The target is a DUF952 domain-containing protein from Cyanophyceae, possibly a single domain of the full protein. Its binding site spanned helices, strands and loops, and the binder was a nanobody.

Target sequence: MLFHIVESTNWAAAKERGMYEPDSLAAEGFIHLSKEQQVSGTVERFYKGRSDLVILEIDPKLLQASLCYDQVPGHGVFPHLYGPLNLEAVVRVWTIDSFFDSLNQHK

Starting nanobody: QVQLQESGGGLVQAGGSLRLSCAKSGRDSSTFNMGWFRQAPGKEREFVAAIILIGDRKNYADSVKGRFTILRDKGMNTAYLQMNSLEPEDTAVYYCAAVEPPASFSENHAFWGQGTQVTVSS

In silico complex, binder last:
Amino acid sequence: MLFHIVESTNWAAAKERGMYEPDSLAAEGFIHLSKEQQVSGTVERFYKGRSDLVILEIDPKLLQASLCYDQVPGHGVFPHLYGPLNLEAVVRVWTIDSFFDSLNQHK
Amino acid sequence: QVQLQESGGGLVQAGGSLRLSCAKSGRDSSTFNMGWFRQAPGKEREFVAAIILIGDRKNYADSVKGRFTILRDKGMNTAYLQMNSLEPEDTAVYYCAAVEPPASFSENHAFWGQGTQVTVSS
Repeated sequence: MLFHIVESTNWAAAKERGMYEPDSLAAEGFIHLSKEQQVSGTVERFYKGRSDLVILEIDPKLLQASLCYDQVPGHGVFPHLYGPLNLEAVVRVWTIDSFFDSLNQHK
Repeated sequence: QVQLQESGGGLVQAGGSLRLSCAKSGRDSSTFNMGWFRQAPGKEREFVAAIILIGDRKNYADSVKGRFTILRDKGMNTAYLQMNSLEPEDTAVYYCAAVEPPASFSENHAFWGQGTQVTVSS
């Protein structure tokens, strides 16, 4: 499974539109995704202390846009989605706390 | 710490050209995407152009394609925006932005310059 961190209001707007197209897609040409083991680092580095976020759990087999794994200098290999995220690929939505609670339950 | 300084703005007649520069200091620029955004009075800030490390790609807003070119020097510390065939609708404050992946330009950890005014007279 792949993951994406997003503001809860932006996710709600995407559900109303029927497609997720963040503004950064135009600027960067892709949506940043995370592997499961990359989520904690991404939250700590960029989203620490935020309570207005959700984590999208994404089944890569259901993605319509092209998925590539790109080397990010200094940070390793990350999944990048080159196009909009079709909502059928989002199989679960987590709060930050519920995501990390779930990881602790599997130890 | 990362700092960005824009320069090259000014007043130009419609059909004219300007080149904006953005000098980045601080951390190694080879790990940063760089881009240009603009904000006209009473409007939200909008994307103009970006140069993306992954794939060495250049992206443009539809409104500027064919007229604007983003460039970056070999040292990676300076980005340029060549603006040709300027129109009055291009009048705005132009902001340089830099972001280290996996962060994106819309996130709180992008670095922004203070802006340079571009005014296109009819």

Nothing here was measured: every structure and every verdict on binding came from computation. Residues are numbered sequentially along each chain, without an antibody numbering scheme, and all swaps were in the nanobody.

At the start, the nanobody's framework Phe47 rested on target Ala26 and Ala27. From its CDR2 loop, Ile52 touched target Glu28, while Arg57 and Asn59 hydrogen-bonded to the backbone of target Glu28 and Ala27. The CDR3 loop also covered those two residues through Phe105, and reached an aromatic patch made of target Phe46, Tyr47, His75 and Phe78.

In trial 1, p.Ser104Gly+p.Glu107Arg raised predicted binding and was carried forward. Both positions lay in CDR3. Like the serine before it, Gly104 only grazed target Glu28 and His32. Glu107 had hydrogen-bonded to target Tyr47, whereas Arg107 lay against target Glu7, an acidic neighbor that may suit a positive side chain. The nanobody shifted, losing some packing on target Phe46 but gaining a salt bridge from its framework Arg45 to target Asp23. Neither swap could be credited alone.

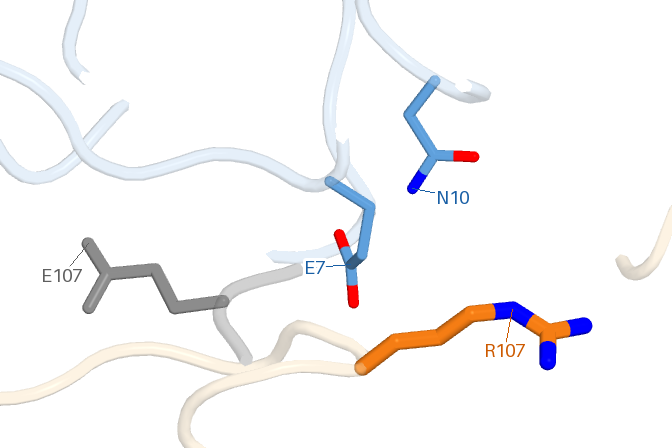
p.Glu107Arg near target Glu7 and Asn10, with the old binder overlaid on the new pose, the old side chain gray, the new one orange and target residues blue. The close-ups each come from a single predicted structure, whose polar contacts are dashed; a bond that most other predictions lack is treated as absent in the text.

In trial 2, the p.Asn108Ile change helped modelled binding and was kept. In CDR3, Asn108 had made backbone hydrogen bonds to target Glu7 and Tyr47 and touched target Leu53. Isoleucine nestled against all of these, plus target Ile5 and Val6. A branched hydrocarbon probably suited this largely nonpolar surface better than an amide did.

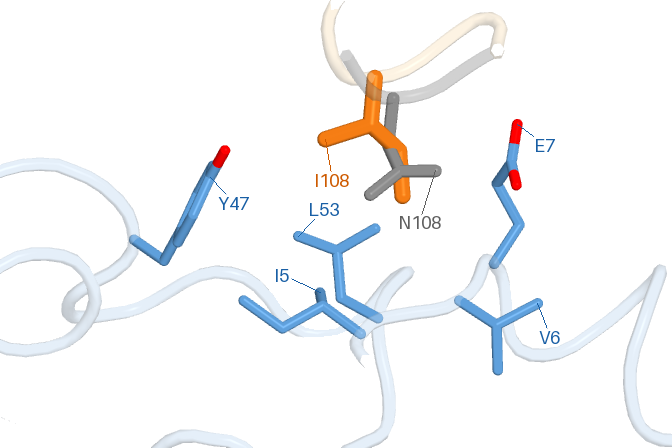
p.Asn108Ile among target Ile5, Val6, Glu7, Tyr47 and Leu53.

In trial 3, the p.Ile52Tyr+p.Phe105Arg variant's predicted affinity was far lower than that of the best design so far. Ile52 and Phe105 had both leaned on target Glu28, with Phe105 also covering target Ala27. The variant could not be placed reliably. Extra bulk at 52 or the loss of the ring at 105 could have been responsible.

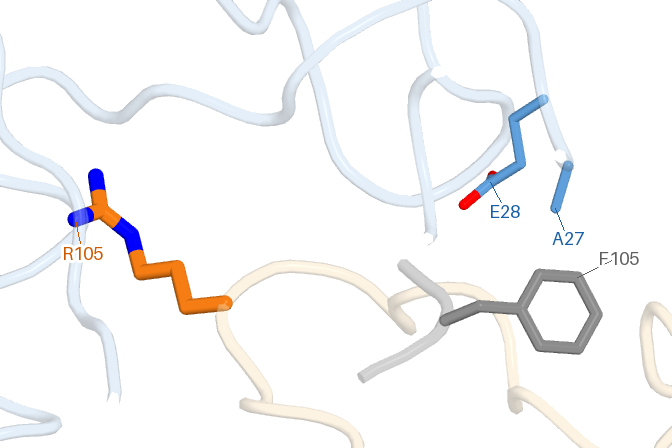
p.Phe105Arg beside target Ala27 and Glu28, overlaid on the earlier pose.

Trial 4 tested p.His109Thr, which was computed to be favorable and joined the design. Histidine at this CDR3 position had hydrogen-bonded to target Tyr47, while threonine sat against both Tyr47 and target Phe46. Binder Pro102 and Ala103 regained contact with Phe46, and binder Ile108 traded target Ile5, Val6 and Leu53 for target Arg50. The compact, partly nonpolar threonine may have let the loop settle onto the aromatic rings.

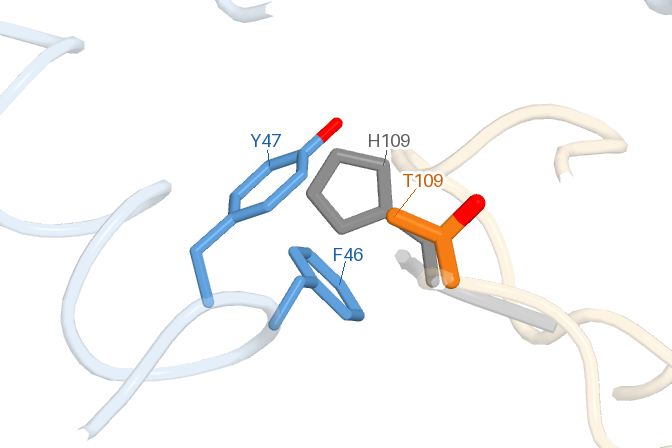
p.His109Thr beside target Phe46 and Tyr47.

In trial 5, p.Gly104Ser sharply lowered predicted binding. Both residues merely brushed target Ser24, Glu28 and His32, so the contacts did not explain the drop. Glycine may have allowed a backbone shape or close approach that a side chain hindered. This reversal suggested that Gly104 mattered, at least in the design as it now stood.

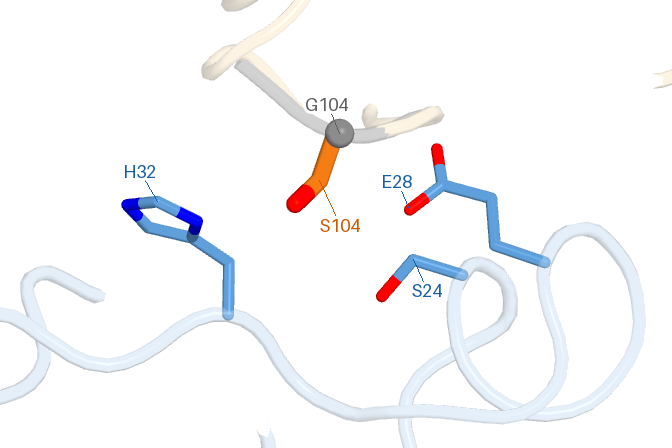
p.Gly104Ser near target Ser24, Glu28 and His32.

In trial 6, the p.Gly104Asn+p.Ile108Asn change badly hurt modelled binding. Asn104 pressed against target Ser24 and His32, and Asn108 hydrogen-bonded to target Glu7 but lacked isoleucine's contact with target Tyr47. Elsewhere, binder Phe37 left target Asp23, and binder Phe105 lost a backbone hydrogen bond to target Ser24. New contacts evidently did not guarantee a better fit.

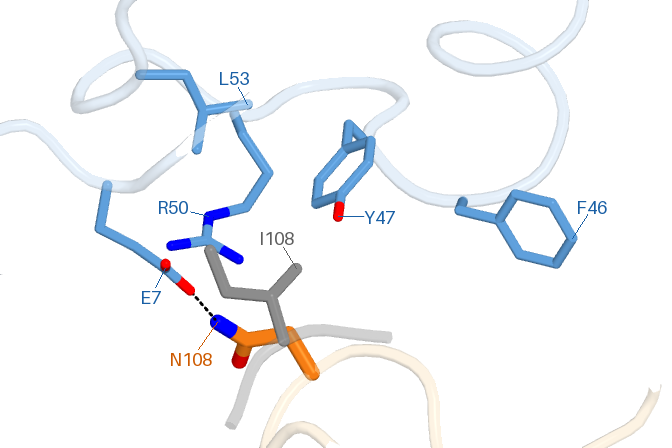
p.Ile108Asn among target Glu7, Phe46, Tyr47, Arg50 and Leu53.

In trial 7, the p.Asn59Lys variant's expected affinity was lower than that of the best design so far. Lysine still touched target Ala27 but lost asparagine's hydrogen bond to its backbone, and binder Ala50 also lost contact with Ala27. A short amide probably matched this spot better than a long, flexible amine.

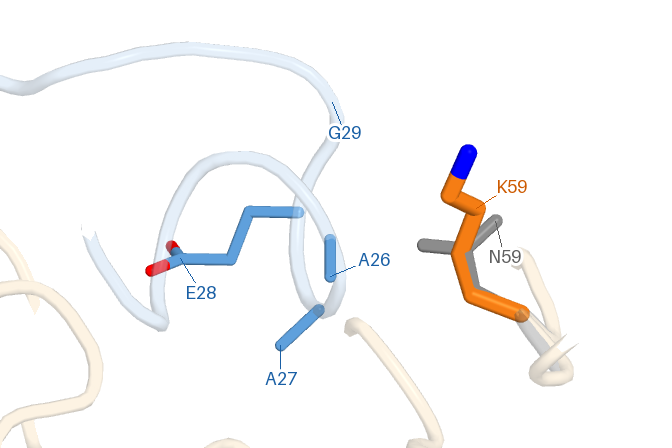
p.Asn59Lys beside target Ala26, Ala27, Glu28 and Gly29.

Trial 8 paired p.Gly104Lys+p.Ile108Asn, a combination predicted to be strongly unfavorable. No dependable pose emerged, so the new contacts were unknown. As in trial 6, a side chain had been added near target His32 while the isoleucine against target Tyr47 was removed, and the two effects could not be separated.

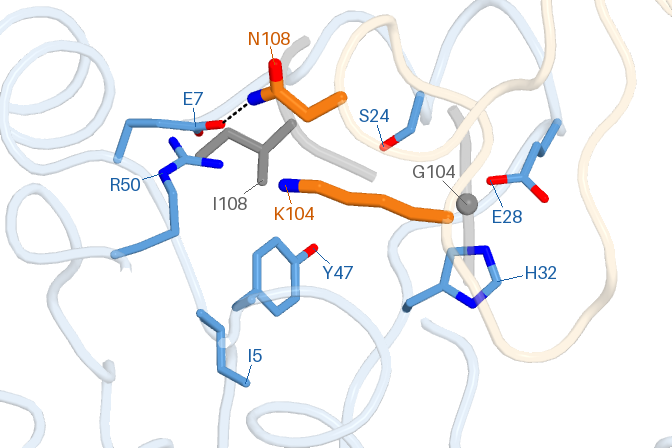
p.Gly104Lys+p.Ile108Asn with target Glu7, Ser24, Glu28, His32, Tyr47 and Arg50.

In trial 9, p.Ile52Glu greatly reduced predicted binding. Ile52 had been only lightly in touch with target Ala27 and Glu28, yet replacing it left the complex without a credible arrangement. An acid may have been repelled by Glu28, or isoleucine's shape may have been needed to support the neighboring loops.

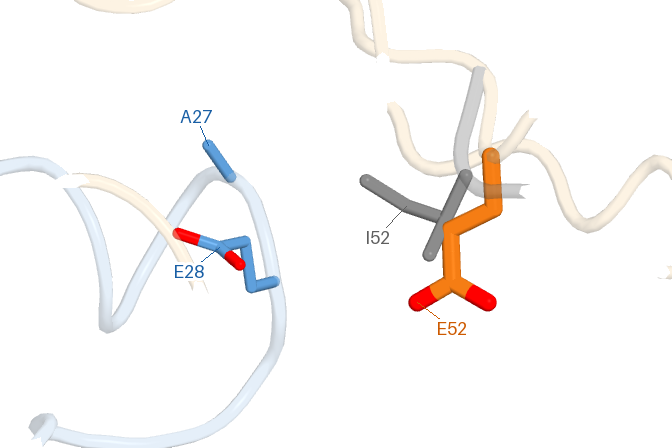
p.Ile52Glu near target Ala27 and Glu28, overlaid on the earlier pose.

In trial 10, the p.Ala50Leu+p.Asn59Leu change severely hurt computed binding, and the variant's placement was uncertain. Both original CDR2 residues had met target Ala27. Leucine at 50 may have crowded that close contact, and leucine's side chain at 59 could not donate asparagine's hydrogen bond. Added hydrophobicity did not pay off here.

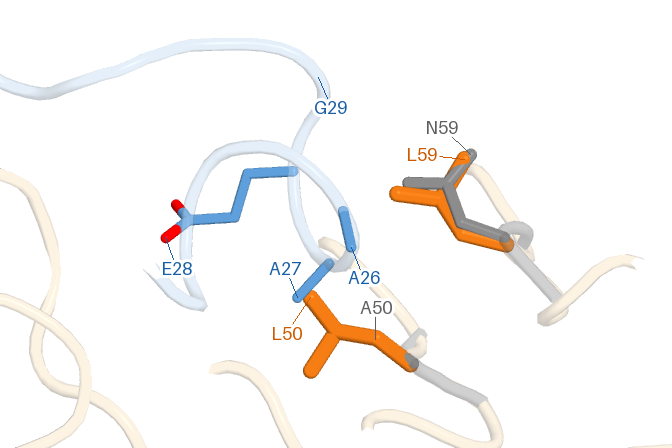
p.Ala50Leu+p.Asn59Leu near target Ala26, Ala27, Glu28 and Gly29, overlaid on the earlier pose.

In trial 11, the p.Ile108Asn variant's predicted affinity fell far below that of the best design so far. Asparagine hydrogen-bonded to target Glu7 and Arg50 but gave up the packing against target Tyr47. Exposed hydrogen bonds compete with water, so they probably repaid little of the lost nonpolar contact. This swap alone could have accounted for the declines in trials 6 and 8.

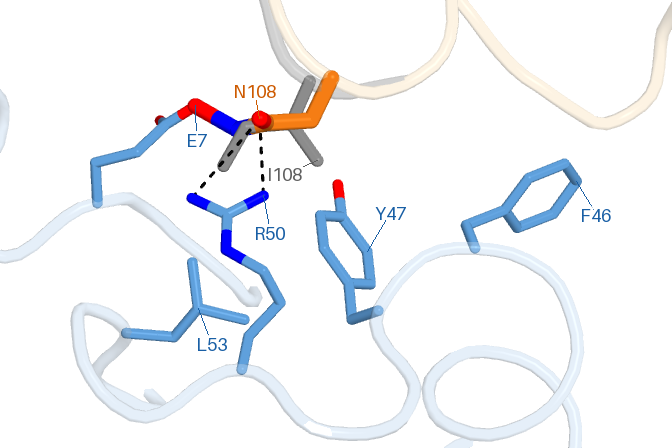
p.Ile108Asn alone, among target Glu7, Phe46, Tyr47, Arg50 and Leu53.

Trial 12 tested p.Asn33Asp+p.Ile52Leu, which was modelled as highly unfavorable. Asn33 in CDR1 and Ile52 in CDR2 had both skimmed target Glu28. The variant docked differently, with both new residues against target Phe46 and Tyr47, and Asp33 hydrogen-bonded to Tyr47. An acid near Glu28 or altered branching at 52 may have upset the earlier arrangement.

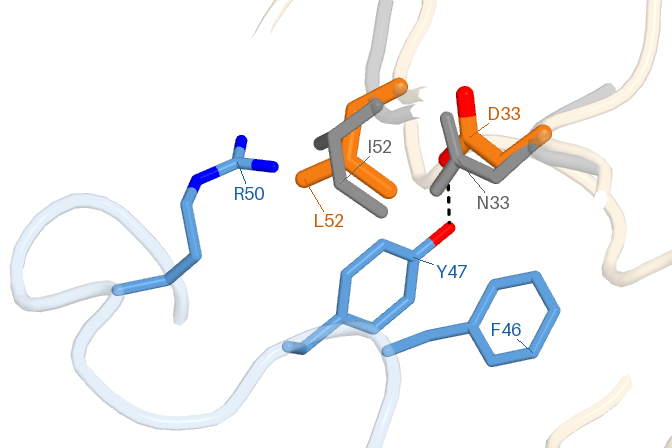
p.Asn33Asp+p.Ile52Leu near target Phe46, Tyr47 and Arg50, with the old binder overlaid on the new pose.

In trial 13, p.Pro102Gly+p.Ile108Asp steeply lowered predicted binding and yielded no trustworthy pose. Pro102 had lain against target Phe46, His75 and Phe78, and glycine offered no side chain to cover them. Aspartate put a negative charge where isoleucine had met target Glu7 and Tyr47. Either swap could have done the damage.

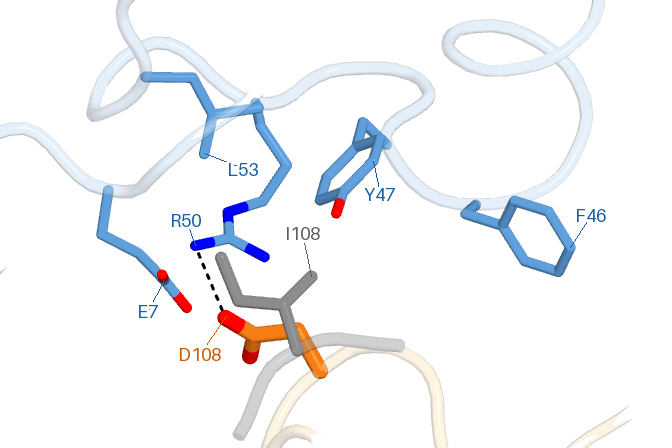
p.Ile108Asp with target Glu7, Phe46, Tyr47, Arg50 and Leu53.

In trial 14, the p.Phe105Val+p.Ile108Thr change hurt expected binding heavily, again leaving the pose unresolved. Phe105 had covered target Ala27 and Glu28, and Ile108 had rested on target Glu7, Tyr47 and Arg50. Both replacements were smaller, so CDR3 probably had too little nonpolar surface left at one or both places.

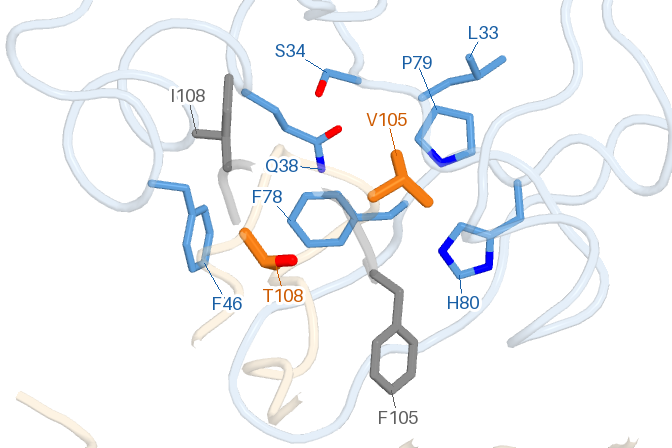
p.Phe105Val+p.Ile108Thr overlaid on the earlier pose, with target residues including Leu33, Phe46, Phe78 and His80.

In trial 15, the p.Thr109Asn variant's computed affinity was lower than that of the best design so far. Asparagine hydrogen-bonded to target Tyr47, as histidine once had, in place of threonine's packing. Binder Pro102 and Ala103 again lost target Phe46, and binder Ile108 slid from target Arg50 toward target Leu53. This largely reversed trial 4, suggesting that position 109 served best by fitting against the rings.

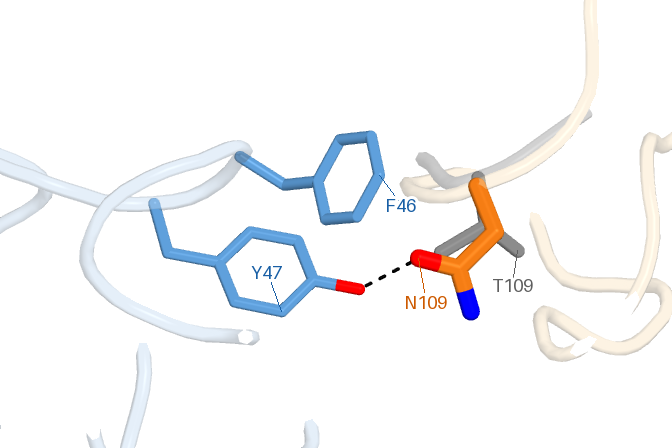
p.Thr109Asn beside target Phe46 and Tyr47.

Trial 16 introduced p.Leu53His+p.Pro102Arg, which was predicted to be favorable and was carried forward. Position 53 in CDR2 had no lasting target contact before or after. Arg102 kept proline's contacts with target Phe46, His75 and Phe78 and also reached target Arg45. Binder Glu100 gained a salt bridge to that arginine and touched Phe46, although backbone hydrogen bonds from binder Pro101 and Phe105 were lost. A rearranged CDR3 may have explained the gain, but neither swap was tested alone.

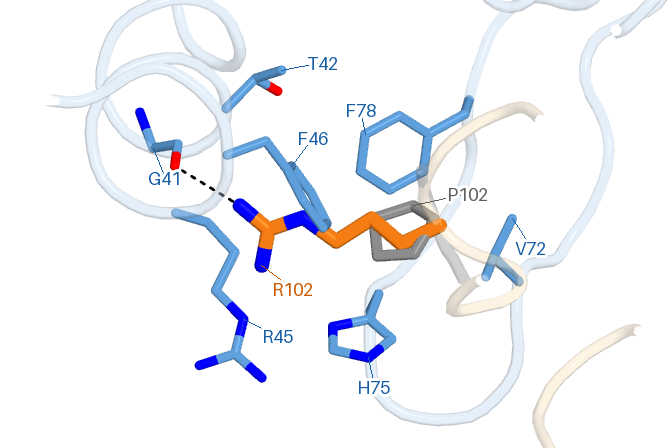
p.Pro102Arg among target Thr42, Arg45, Phe46, His75 and Phe78.

In trial 17, p.Ile108Gly lowered modelled binding by a wide margin. Isoleucine's packing against target Glu7, Tyr47 and Arg50 gave way to faint contact with target Glu7, Phe46 and Arg50. Together with the asparagine results, this implied that the position needed nonpolar bulk.

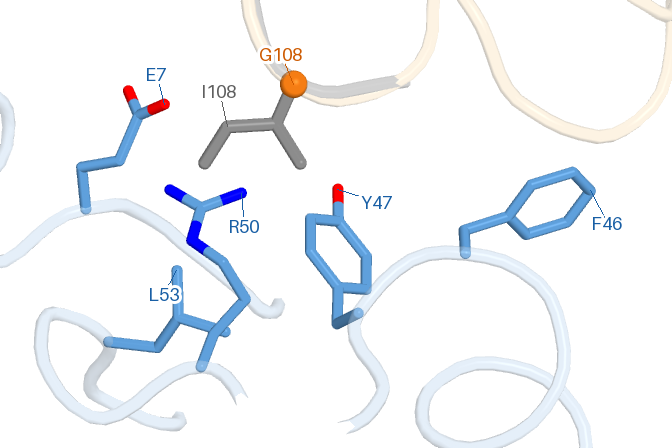
p.Ile108Gly among target Glu7, Phe46, Tyr47, Arg50 and Leu53.

In trial 18, the p.Arg102Asn change was roughly neutral for predicted binding and was not adopted. Asparagine lost target Arg45 and Phe78, but stayed against target Phe46 and His75 and hydrogen-bonded to the latter. Arginine's length and charge therefore seemed dispensable.

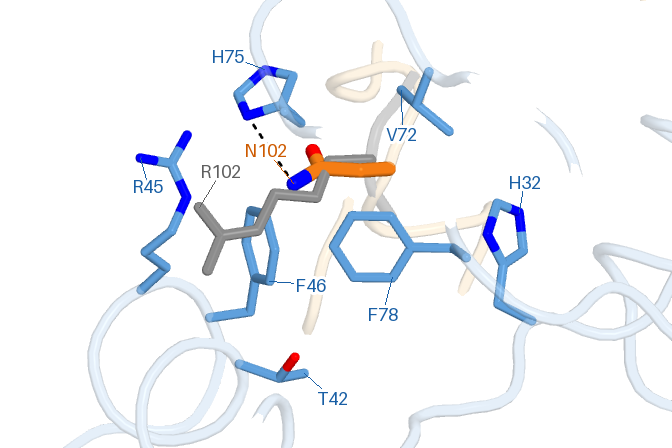
p.Arg102Asn among target His32, Arg45, Phe46, His75 and Phe78.

The best design overall came from trial 16 and carried p.Leu53His+p.Pro102Arg+p.Ser104Gly+p.Glu107Arg+p.Asn108Ile+p.His109Thr. It was predicted to bind far better than the starting nanobody, with a confidently modelled interface.

Final nanobody: QVQLQESGGGLVQAGGSLRLSCAKSGRDSSTFNMGWFRQAPGKEREFVAAIIHIGDRKNYADSVKGRFTILRDKGMNTAYLQMNSLEPEDTAVYYCAAVEPRAGFSRITAFWGQGTQVTVSS

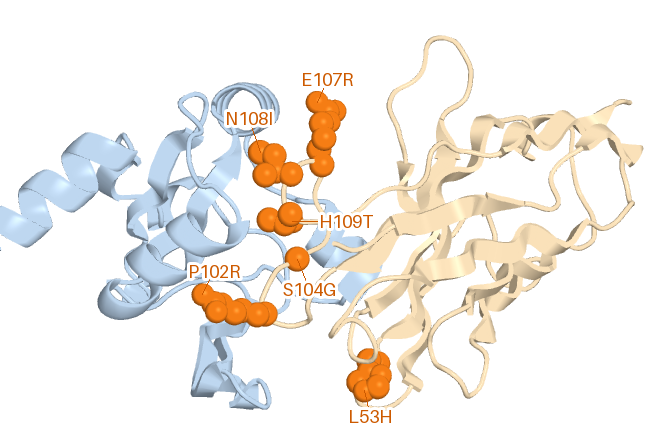
The whole final complex, with the target pale blue, the nanobody pale orange and side chains that differ from the start as orange spheres.

For this target, the predictions favored a binder that covered two patches. At the aromatic patch around target Phe46 and Tyr47, they favored nonpolar isoleucine at binder position 108 and compact threonine at 109, even over side chains that made hydrogen bonds. Position 102 accepted arginine or asparagine against target Phe46 and His75. At the helical patch around target Ala27 and Glu28, they favored keeping binder Ile52 and the hydrogen-bonding Asn59, with glycine at 104 beside target His32. Small Ala50 and aromatic Phe105 also looked worth keeping, although they were only changed in pairs.

Salt bridges from binder Arg45 to target Asp23 and from binder Glu100 to target Arg45 completed the modelled interface, while the individual worth of binder His53 and Arg107 remained unknown. The predictions argued against a side chain at 104, a polar or missing side chain at 108, an acid at 52 and lysine at 59, and against trading packing on target Tyr47 for hydrogen bonds.